# Side-chain swaps in a nanobody designed against bacterial acylphosphatase

Target, a bacterial acylphosphatase: MTATWQIVVHGLVQGVGFRAACVVEARRIGLAGWVRNRRDGTVEAIAHGEAEQLLALCEWMRQGPPGAQVSSCDVDRTWVAELPLKGFEQRASI

Starting binder, a 114-residue nanobody (VHH): DVQLQESGGGLVQAGGSLRLSCAASGSIKNLFIVGWWRQAPGKEREFVARIEDSSKIYLADSVKGRFTISIDSAENTLALQMNRLKPEDTAVYYCFALTNRFYWGQGTQVTVSS

A model of the two together, with the target as the first chain:
Amino acid sequence: MTATWQIVVHGLVQGVGFRAACVVEARRIGLAGWVRNRRDGTVEAIAHGEAEQLLALCEWMRQGPPGAQVSSCDVDRTWVAELPLKGFEQRASI
Amino acid sequence: DVQLQESGGGLVQAGGSLRLSCAASGSIKNLFIVGWWRQAPGKEREFVARIEDSSKIYLADSVKGRFTISIDSAENTLALQMNRLKPEDTAVYYCFALTNRFYWGQGTQVTVSS
Repeated sequence: MTATWQIVVHGLVQGVGFRAACVVEARRIGLAGWVRNRRDGTVEAIAHGEAEQLLALCEWMRQGPPGAQVSSCDVDRTWVAELPLKGFEQRASI
Repeated sequence: DVQLQESGGGLVQAGGSLRLSCAASGSIKNLFIVGWWRQAPGKEREFVARIEDSSKIYLADSVKGRFTISIDSAENTLALQMNRLKPEDTAVYYCFALTNRFYWGQGTQVTVSS
């Protein structure tokens, strides 16, 4: 059973190549969705796939790329995507 | 917030057994997913086992038949019983939990000598 999760990481997570690395990792795992920076200093991912794939992304995001310092990882498991997600890409910051 | 503390790691000879425990600061039964990841030196993190909704058990193929995952409600701990250990099981083992936040422990080292 597939699901869509919103994953938001806090800490020193912007300006460290987090989004680019997340795209690479999410595609390797096989997830659809996107990642972006938020104005509050967080990195937000919307990811769609099987629970095992989504957990793998959470585990990767808790570590992040070199230079990242993740202090917390919020997960909304009830997220509803407005449109079907295809591929995994970086989106514009908000 | 939930804090997770692993224990039970150590050195064991191949064919031996270890039991890992993960103590949680909140009620484990209220967590959607609890489980274990592992990471060997120079390797990617590998899923080991999880329990969903306190009842659905999932094990990685590499550990099926050898590892058992369980919740001890009285002790409020997650356990990983590891039998017939192989050198390939050598890794740092991390407890994790998911509810509205993804929580992780600091890890416990398991070393299996040949």

The site on the target comprised a helical face (including Glu52, Leu55, Cys58, Glu59 and Arg62), strand residues Trp5 and Ser72 to Val75, and loop residue Arg77. The nanobody's CDR3 loop ran along the Ser72 to Val75 strand, while its framework lay against the helical face. Numbering is sequential along each chain and follows no antibody scheme. All structures and binding outcomes were computed predictions, not measurements.

Mutant 1. Binder Arg50, in CDR2, was swapped to Asn. The arginine had rested against target Leu55. The variant was predicted to bind far worse than the starting design. It could not be placed reliably on the target, which suggested that a short, neutral amide lacked the reach or charge needed here.

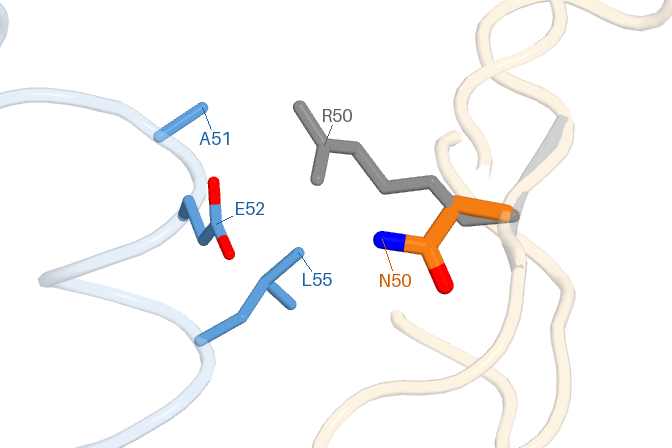
Binder Arg50 (gray) to Asn (orange), overlaid on the earlier pose, with target Ala51, Glu52 and Leu55 (blue). Each close-up shows one of several predicted models, with close polar atoms joined by dashes; the text follows the consensus of the predictions, so the two can differ.

Mutant 2. Binder Phe102, in CDR3, was swapped to Ile. It had contacted target Cys58, Glu59, Arg62 and Cys73, and paired its backbone with that of Cys73. The swap seemed strongly unfavorable to predicted binding. No dependable pose emerged, possibly because a smaller, branched side chain could not span helix and strand as the flat ring had.

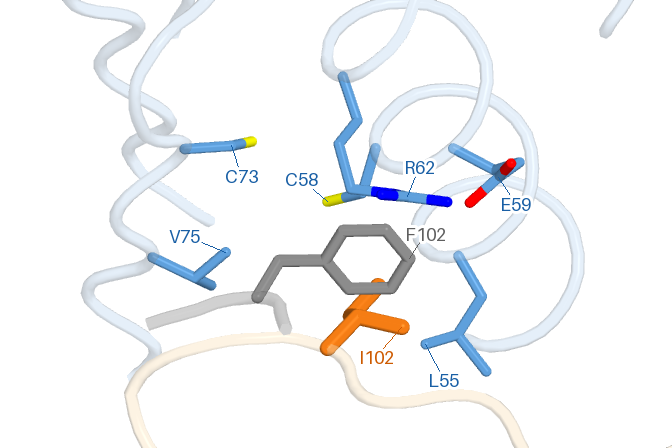
Binder Phe102 to Ile, with target Cys58, Glu59, Arg62 and Cys73.

Mutant 3. Binder Glu52, a CDR2 residue that only grazed target Ala51, was swapped to Ile. Predicted binding after the swap was reduced. The isoleucine made no lasting contact, and framework interactions disappeared: binder Trp37 with target Ala56, binder Trp104 with target Cys73, and the salt bridge from binder Glu44 to target Arg28. This peripheral change may have shifted the whole nanobody.

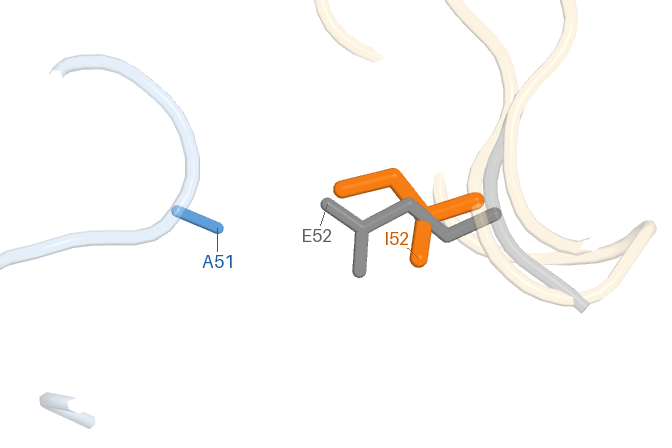
Binder Glu52 to Ile, with target Ala51.

Mutant 4. Binder Arg50 to Lys was combined with Leu98 to Glu, in CDR3. The arginine had touched target Leu55, and the leucine target Trp5, Val75 and Arg77. The variant was predicted to bind far worse, and its placement was uncertain. A carboxylate on a largely nonpolar patch was a plausible cause, although the lysine may also have contributed.

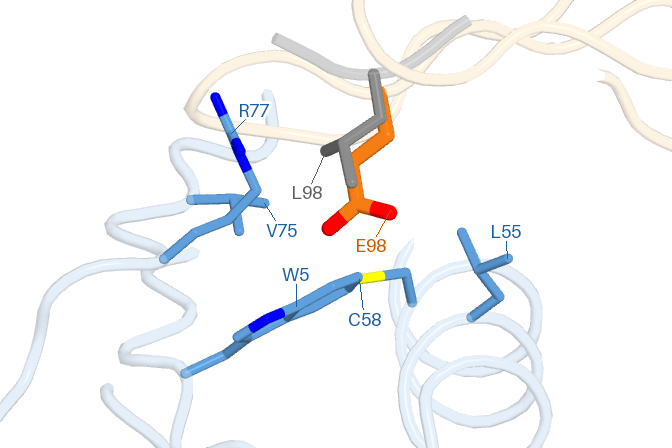
Binder Leu98 to Glu, overlaid on the earlier pose, with target Trp5, Val75 and Arg77.

Mutant 5. Binder Leu98, which lay against target Trp5, Val75 and Arg77, was swapped to Phe. The change appeared highly unfavorable to modelled binding, leaving no well-defined complex. Since phenylalanine is also nonpolar, its bulk or rigid shape was the likely problem.

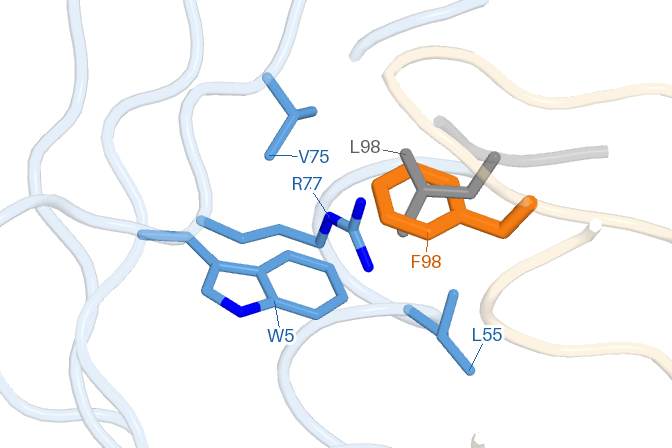
Binder Leu98 to Phe, with target Trp5, Leu55, Val75 and Arg77.

Mutant 6. Binder Arg101 to Ser was combined with Phe102 to Leu, both in CDR3. The arginine had touched target Ser72 and formed a salt bridge with target Asp74, while the ring had sat between helix and strand. Computed binding fell sharply, and no reliable pose was found. Losing the charge, the ring or both could have been responsible.

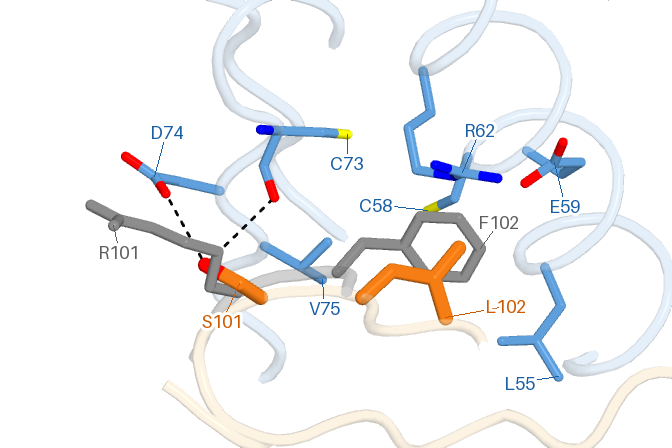
Binder Arg101 to Ser and Phe102 to Leu, with target Glu59, Arg62, Cys73 and Asp74.

Mutant 7. Binder Leu98 to Val was combined with Arg101 to Lys. The leucine had contacted target Trp5, Val75 and Arg77, and the arginine target Ser72 and Asp74. The variant was predicted to bind better and became the best design so far. The valine still touched target Trp5 and Val75, while the lysine met target Cys73 and kept the Asp74 salt bridge. Binder Ile33 also reached target Trp5, and binder Arg50 gained a salt bridge with target Glu52. The smaller side chains may have let the nanobody settle closer, but neither swap could be credited alone.

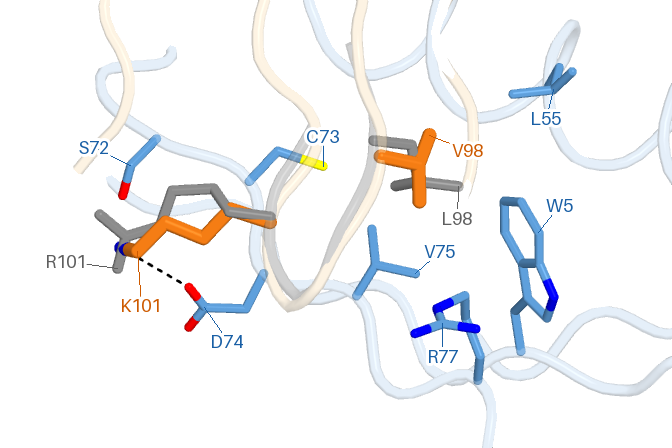
Binder Leu98 to Val and Arg101 to Lys, with target Trp5, Cys73, Asp74 and Val75.

Mutant 8. Binder Asn100, in CDR3, was swapped to Gly. Its backbone had been hydrogen-bonded to that of target Val75. In the best design so far, the swap seemed unfavorable to predicted binding. The bond survived, but packing was rearranged. Binder Phe32, Phe47 and Trp104 gained contacts, whereas binder Trp37, Arg50 and Val98 parted from target Glu59, Leu55 and Trp5, respectively. Glycine's flexibility may have loosened the loop.

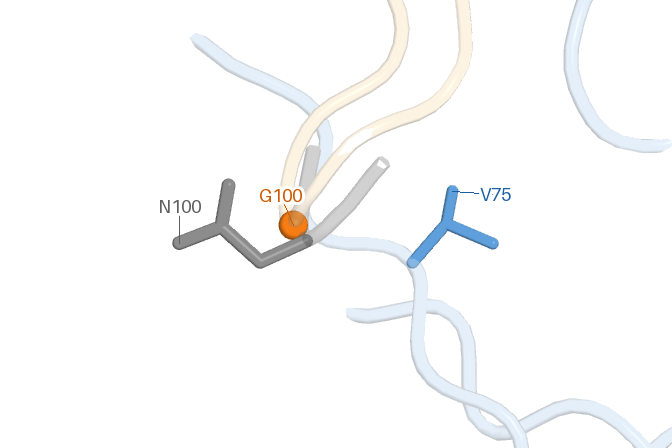
Binder Asn100 to Gly, with target Val75.

Mutant 9. Binder Phe32, a CDR1 residue lying against target Arg77, was swapped to Tyr. Predicted binding afterward was about the same, and the swap was not kept. The tyrosine made the same contact, although binder Val98 no longer touched target Val75. The added hydroxyl apparently found no useful partner.

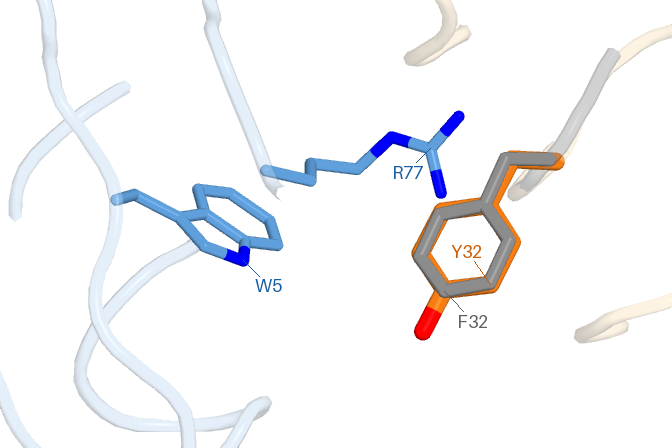
Binder Phe32 to Tyr, with target Trp5 and Arg77.

Mutant 10. Binder Thr99, in CDR3, was swapped to Gln. It had made a backbone hydrogen bond to target Arg77. The variant was predicted to bind better and became the best design so far. The glutamine only brushed target Val75 and Arg77, and the hydrogen bond was gone, so the contacts did not explain the gain.

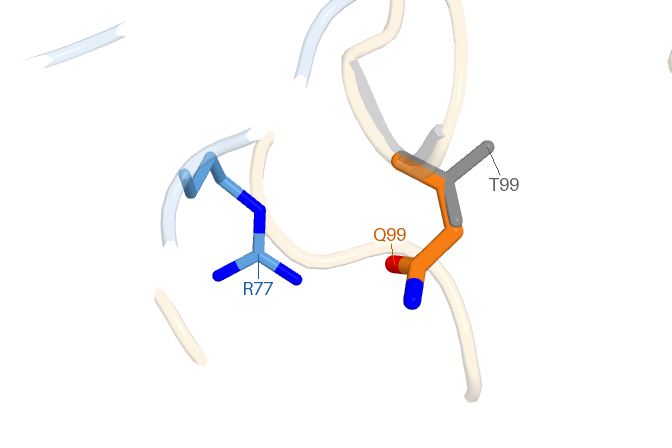
Binder Thr99 to Gln, with target Arg77.

Mutant 11. Binder Asn100, still paired with the backbone of target Val75, was swapped to Gly, this time beside binder Gln99. The swap again seemed unfavorable to modelled binding. As before, the backbone bond remained and binder Val98 lost contact with target Trp5. The repetition suggested that asparagine helped hold CDR3 in shape.

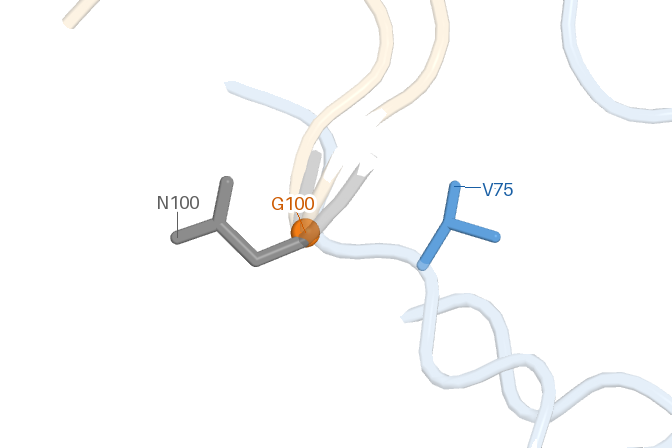
Binder Asn100 to Gly, with target Val75.

Mutant 12. Binder Lys101 was swapped to Asp. The lysine had lain against target Cys73 and Asp74, forming a salt bridge with the latter. Predicted binding after the charge reversal was greatly reduced. No trustworthy pose remained, probably because attraction to target Asp74 had turned into repulsion.

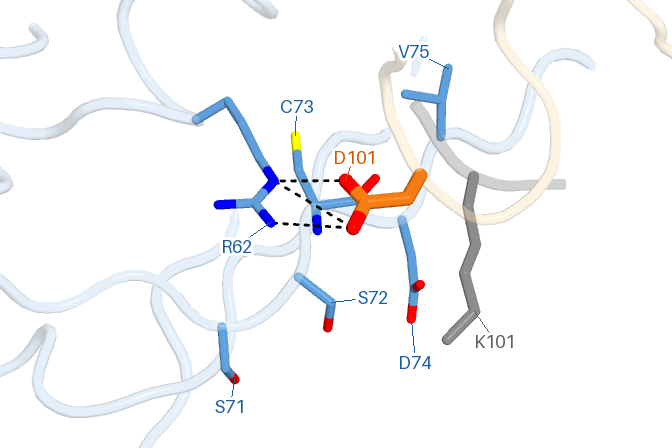
Binder Lys101 to Asp, with target Ser72, Cys73, Asp74 and Val75.

Mutant 13. Binder Phe32 to Trp was combined with Arg50 to Lys. The phenylalanine had touched target Arg77, and the arginine had contacted target Leu55 and paired with target Glu52. The variant was predicted to bind far worse. The lysine kept both partners, and the tryptophan added target Trp5, but binder Ile33 and Val98 lost their contacts with that residue. The larger ring may have displaced them, or lysine may have substituted poorly for arginine; the effects were not separated.

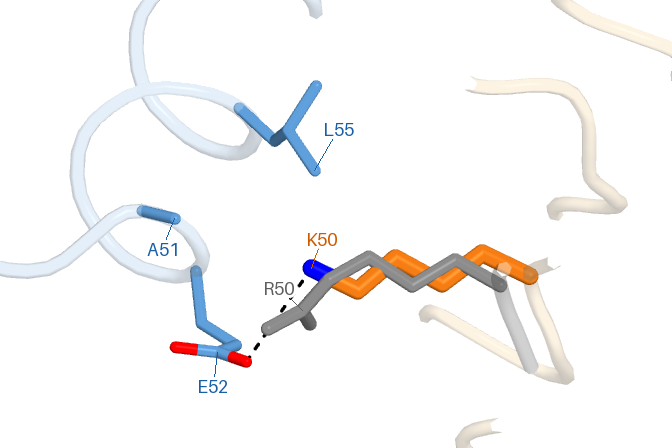
Binder Arg50 to Lys, with target Ala51, Glu52 and Leu55.

Mutant 14. Binder Ile33 to Leu, in CDR1, was combined with binder Glu52 to Tyr. The isoleucine had rested on target Trp5 and Leu55, while the glutamate had scarcely reached target Ala51. The pair appeared strongly unfavorable to computed binding, and the complex was poorly defined. Altered branching at the nonpolar patch or added bulk at the rim could have disturbed the fit.

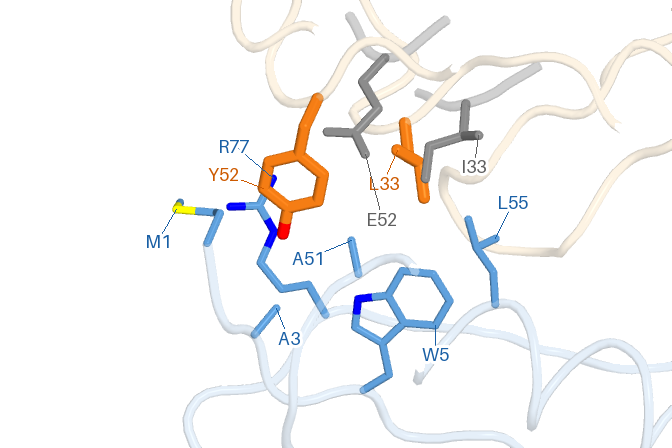
Binder Ile33 to Leu and Glu52 to Tyr, with target Trp5, Ala51 and Leu55.

Mutant 15. Binder Arg50, which touched target Leu55 and formed a salt bridge with target Glu52, was swapped to Met. Predicted binding dropped steeply. The methionine contacted both residues but could form no salt bridge, and the one between binder Lys101 and target Asp74 was also lost. A long side chain without the charge was apparently insufficient.

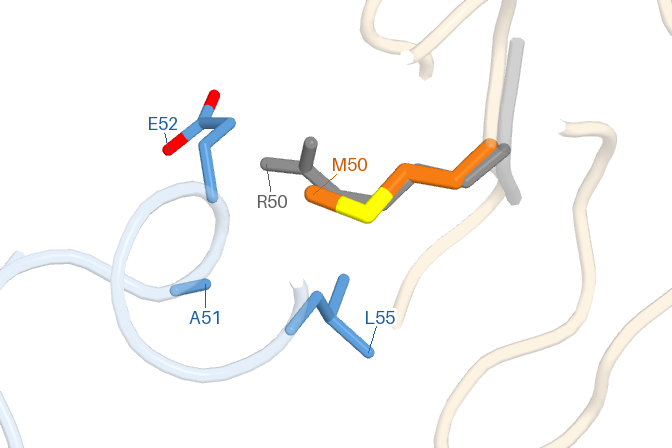
Binder Arg50 to Met, with target Ala51, Glu52 and Leu55.

Mutant 16. Binder Val98 to Leu was combined with Lys101 to Glu. The valine had contacted target Trp5 and Val75, and the lysine target Cys73 and Asp74. The variant was predicted to bind far worse. The leucine added a contact with target Arg77, but the glutamate sat close to target Asp74, and binder Ile33 parted from target Trp5. Repulsion between the acids was a likely cause, as in mutant 12, though the leucine may have added to the loss.

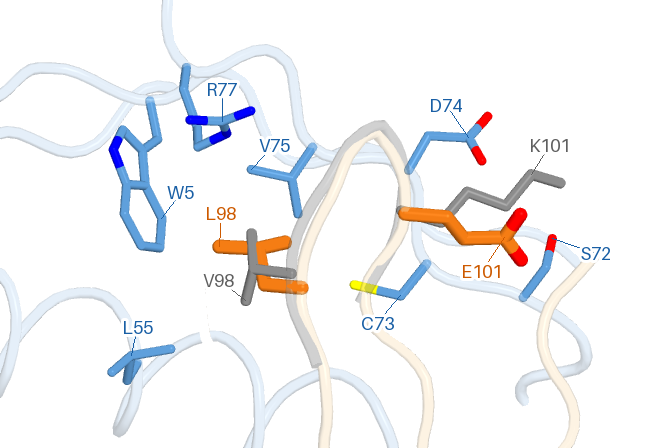
Binder Val98 to Leu and Lys101 to Glu, with target Trp5, Asp74, Val75 and Arg77.

Mutant 17. Binder Phe102, set among target Cys58, Glu59, Arg62 and Cys73, was swapped to Tyr. In the best design so far, the swap seemed favorable to predicted binding, and it was carried forward. The tyrosine preserved those contacts and the backbone bond to target Cys73, while adding a hydrogen bond to target Glu59. The gain probably came from reaching a polar partner without giving up the ring.

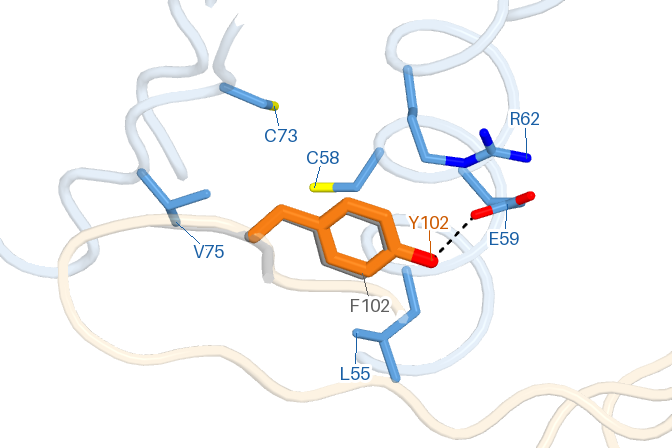
Binder Phe102 to Tyr, with target Cys58, Glu59, Arg62 and Cys73.

Mutant 18. Binder Val98 to Leu and Lys101 to Arg restored the starting residues at both positions. The valine had touched target Trp5 and Val75, and the lysine target Cys73 and Asp74. Predicted binding after the reversal was reduced. The leucine kept the valine's partners, and the arginine touched target Ser72 and retained the salt bridge, but binder Ile33 lost target Trp5. That loss also occurred in mutant 16, hinting that leucine crowded this patch, although the swap was never tested alone.

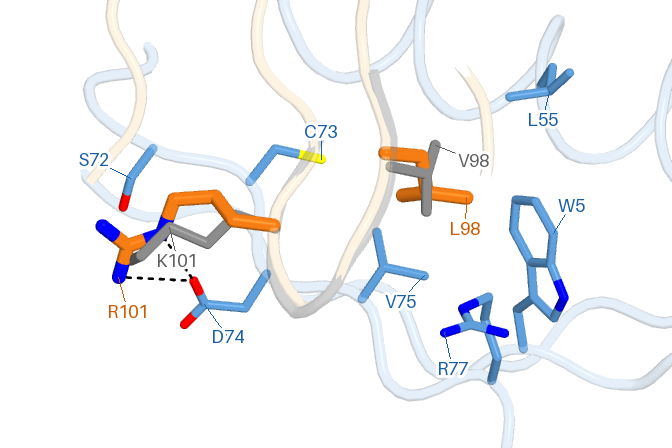
Binder Val98 to Leu and Lys101 to Arg, with target Trp5, Ser72, Asp74 and Val75.

The best design overall was mutant 17, which was predicted to bind far better than the start and had a confidently modelled interface. Its swaps all lay in CDR3: Leu98 to Val, Thr99 to Gln, Arg101 to Lys and Phe102 to Tyr.

Final sequence: DVQLQESGGGLVQAGGSLRLSCAASGSIKNLFIVGWWRQAPGKEREFVARIEDSSKIYLADSVKGRFTISIDSAENTLALQMNRLKPEDTAVYYCFAVQNKYYWGQGTQVTVSS

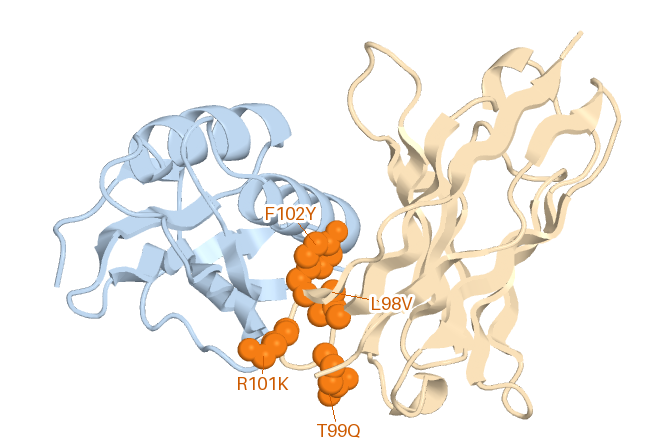
The final complex, with the target in pale blue, the binder in pale orange and the changed side chains as orange spheres.

The predictions favored a CDR3 whose backbone paired with target Val75 and Cys73 through binder positions 100 and 102. Binder position 102 suited an aromatic ring, best of all Tyr, which also bonded to target Glu59. Position 101 needed a positive charge facing target Asp74, and position 98 a compact nonpolar side chain against target Trp5 and Val75; Lys with Val was the preferred pair. Binder Ile33, Trp37 and Phe96 covered target Leu55, while binder Arg45, Phe47 and Trp104 also lined the helical face. Gln was preferred to Thr at binder position 99 for reasons that remained unclear, and Arg did best at position 50, although it was not among the final design's steady contacts.

On the binder, the predictions argued against an acid at 101, a bulky ring at 98, an aliphatic side chain at 102, glycine at 100, a neutral residue at 50 and isoleucine at 52. Glu98, Lys50, Trp32, Leu33 and Tyr52 were also suspect, but were tested only in paired swaps.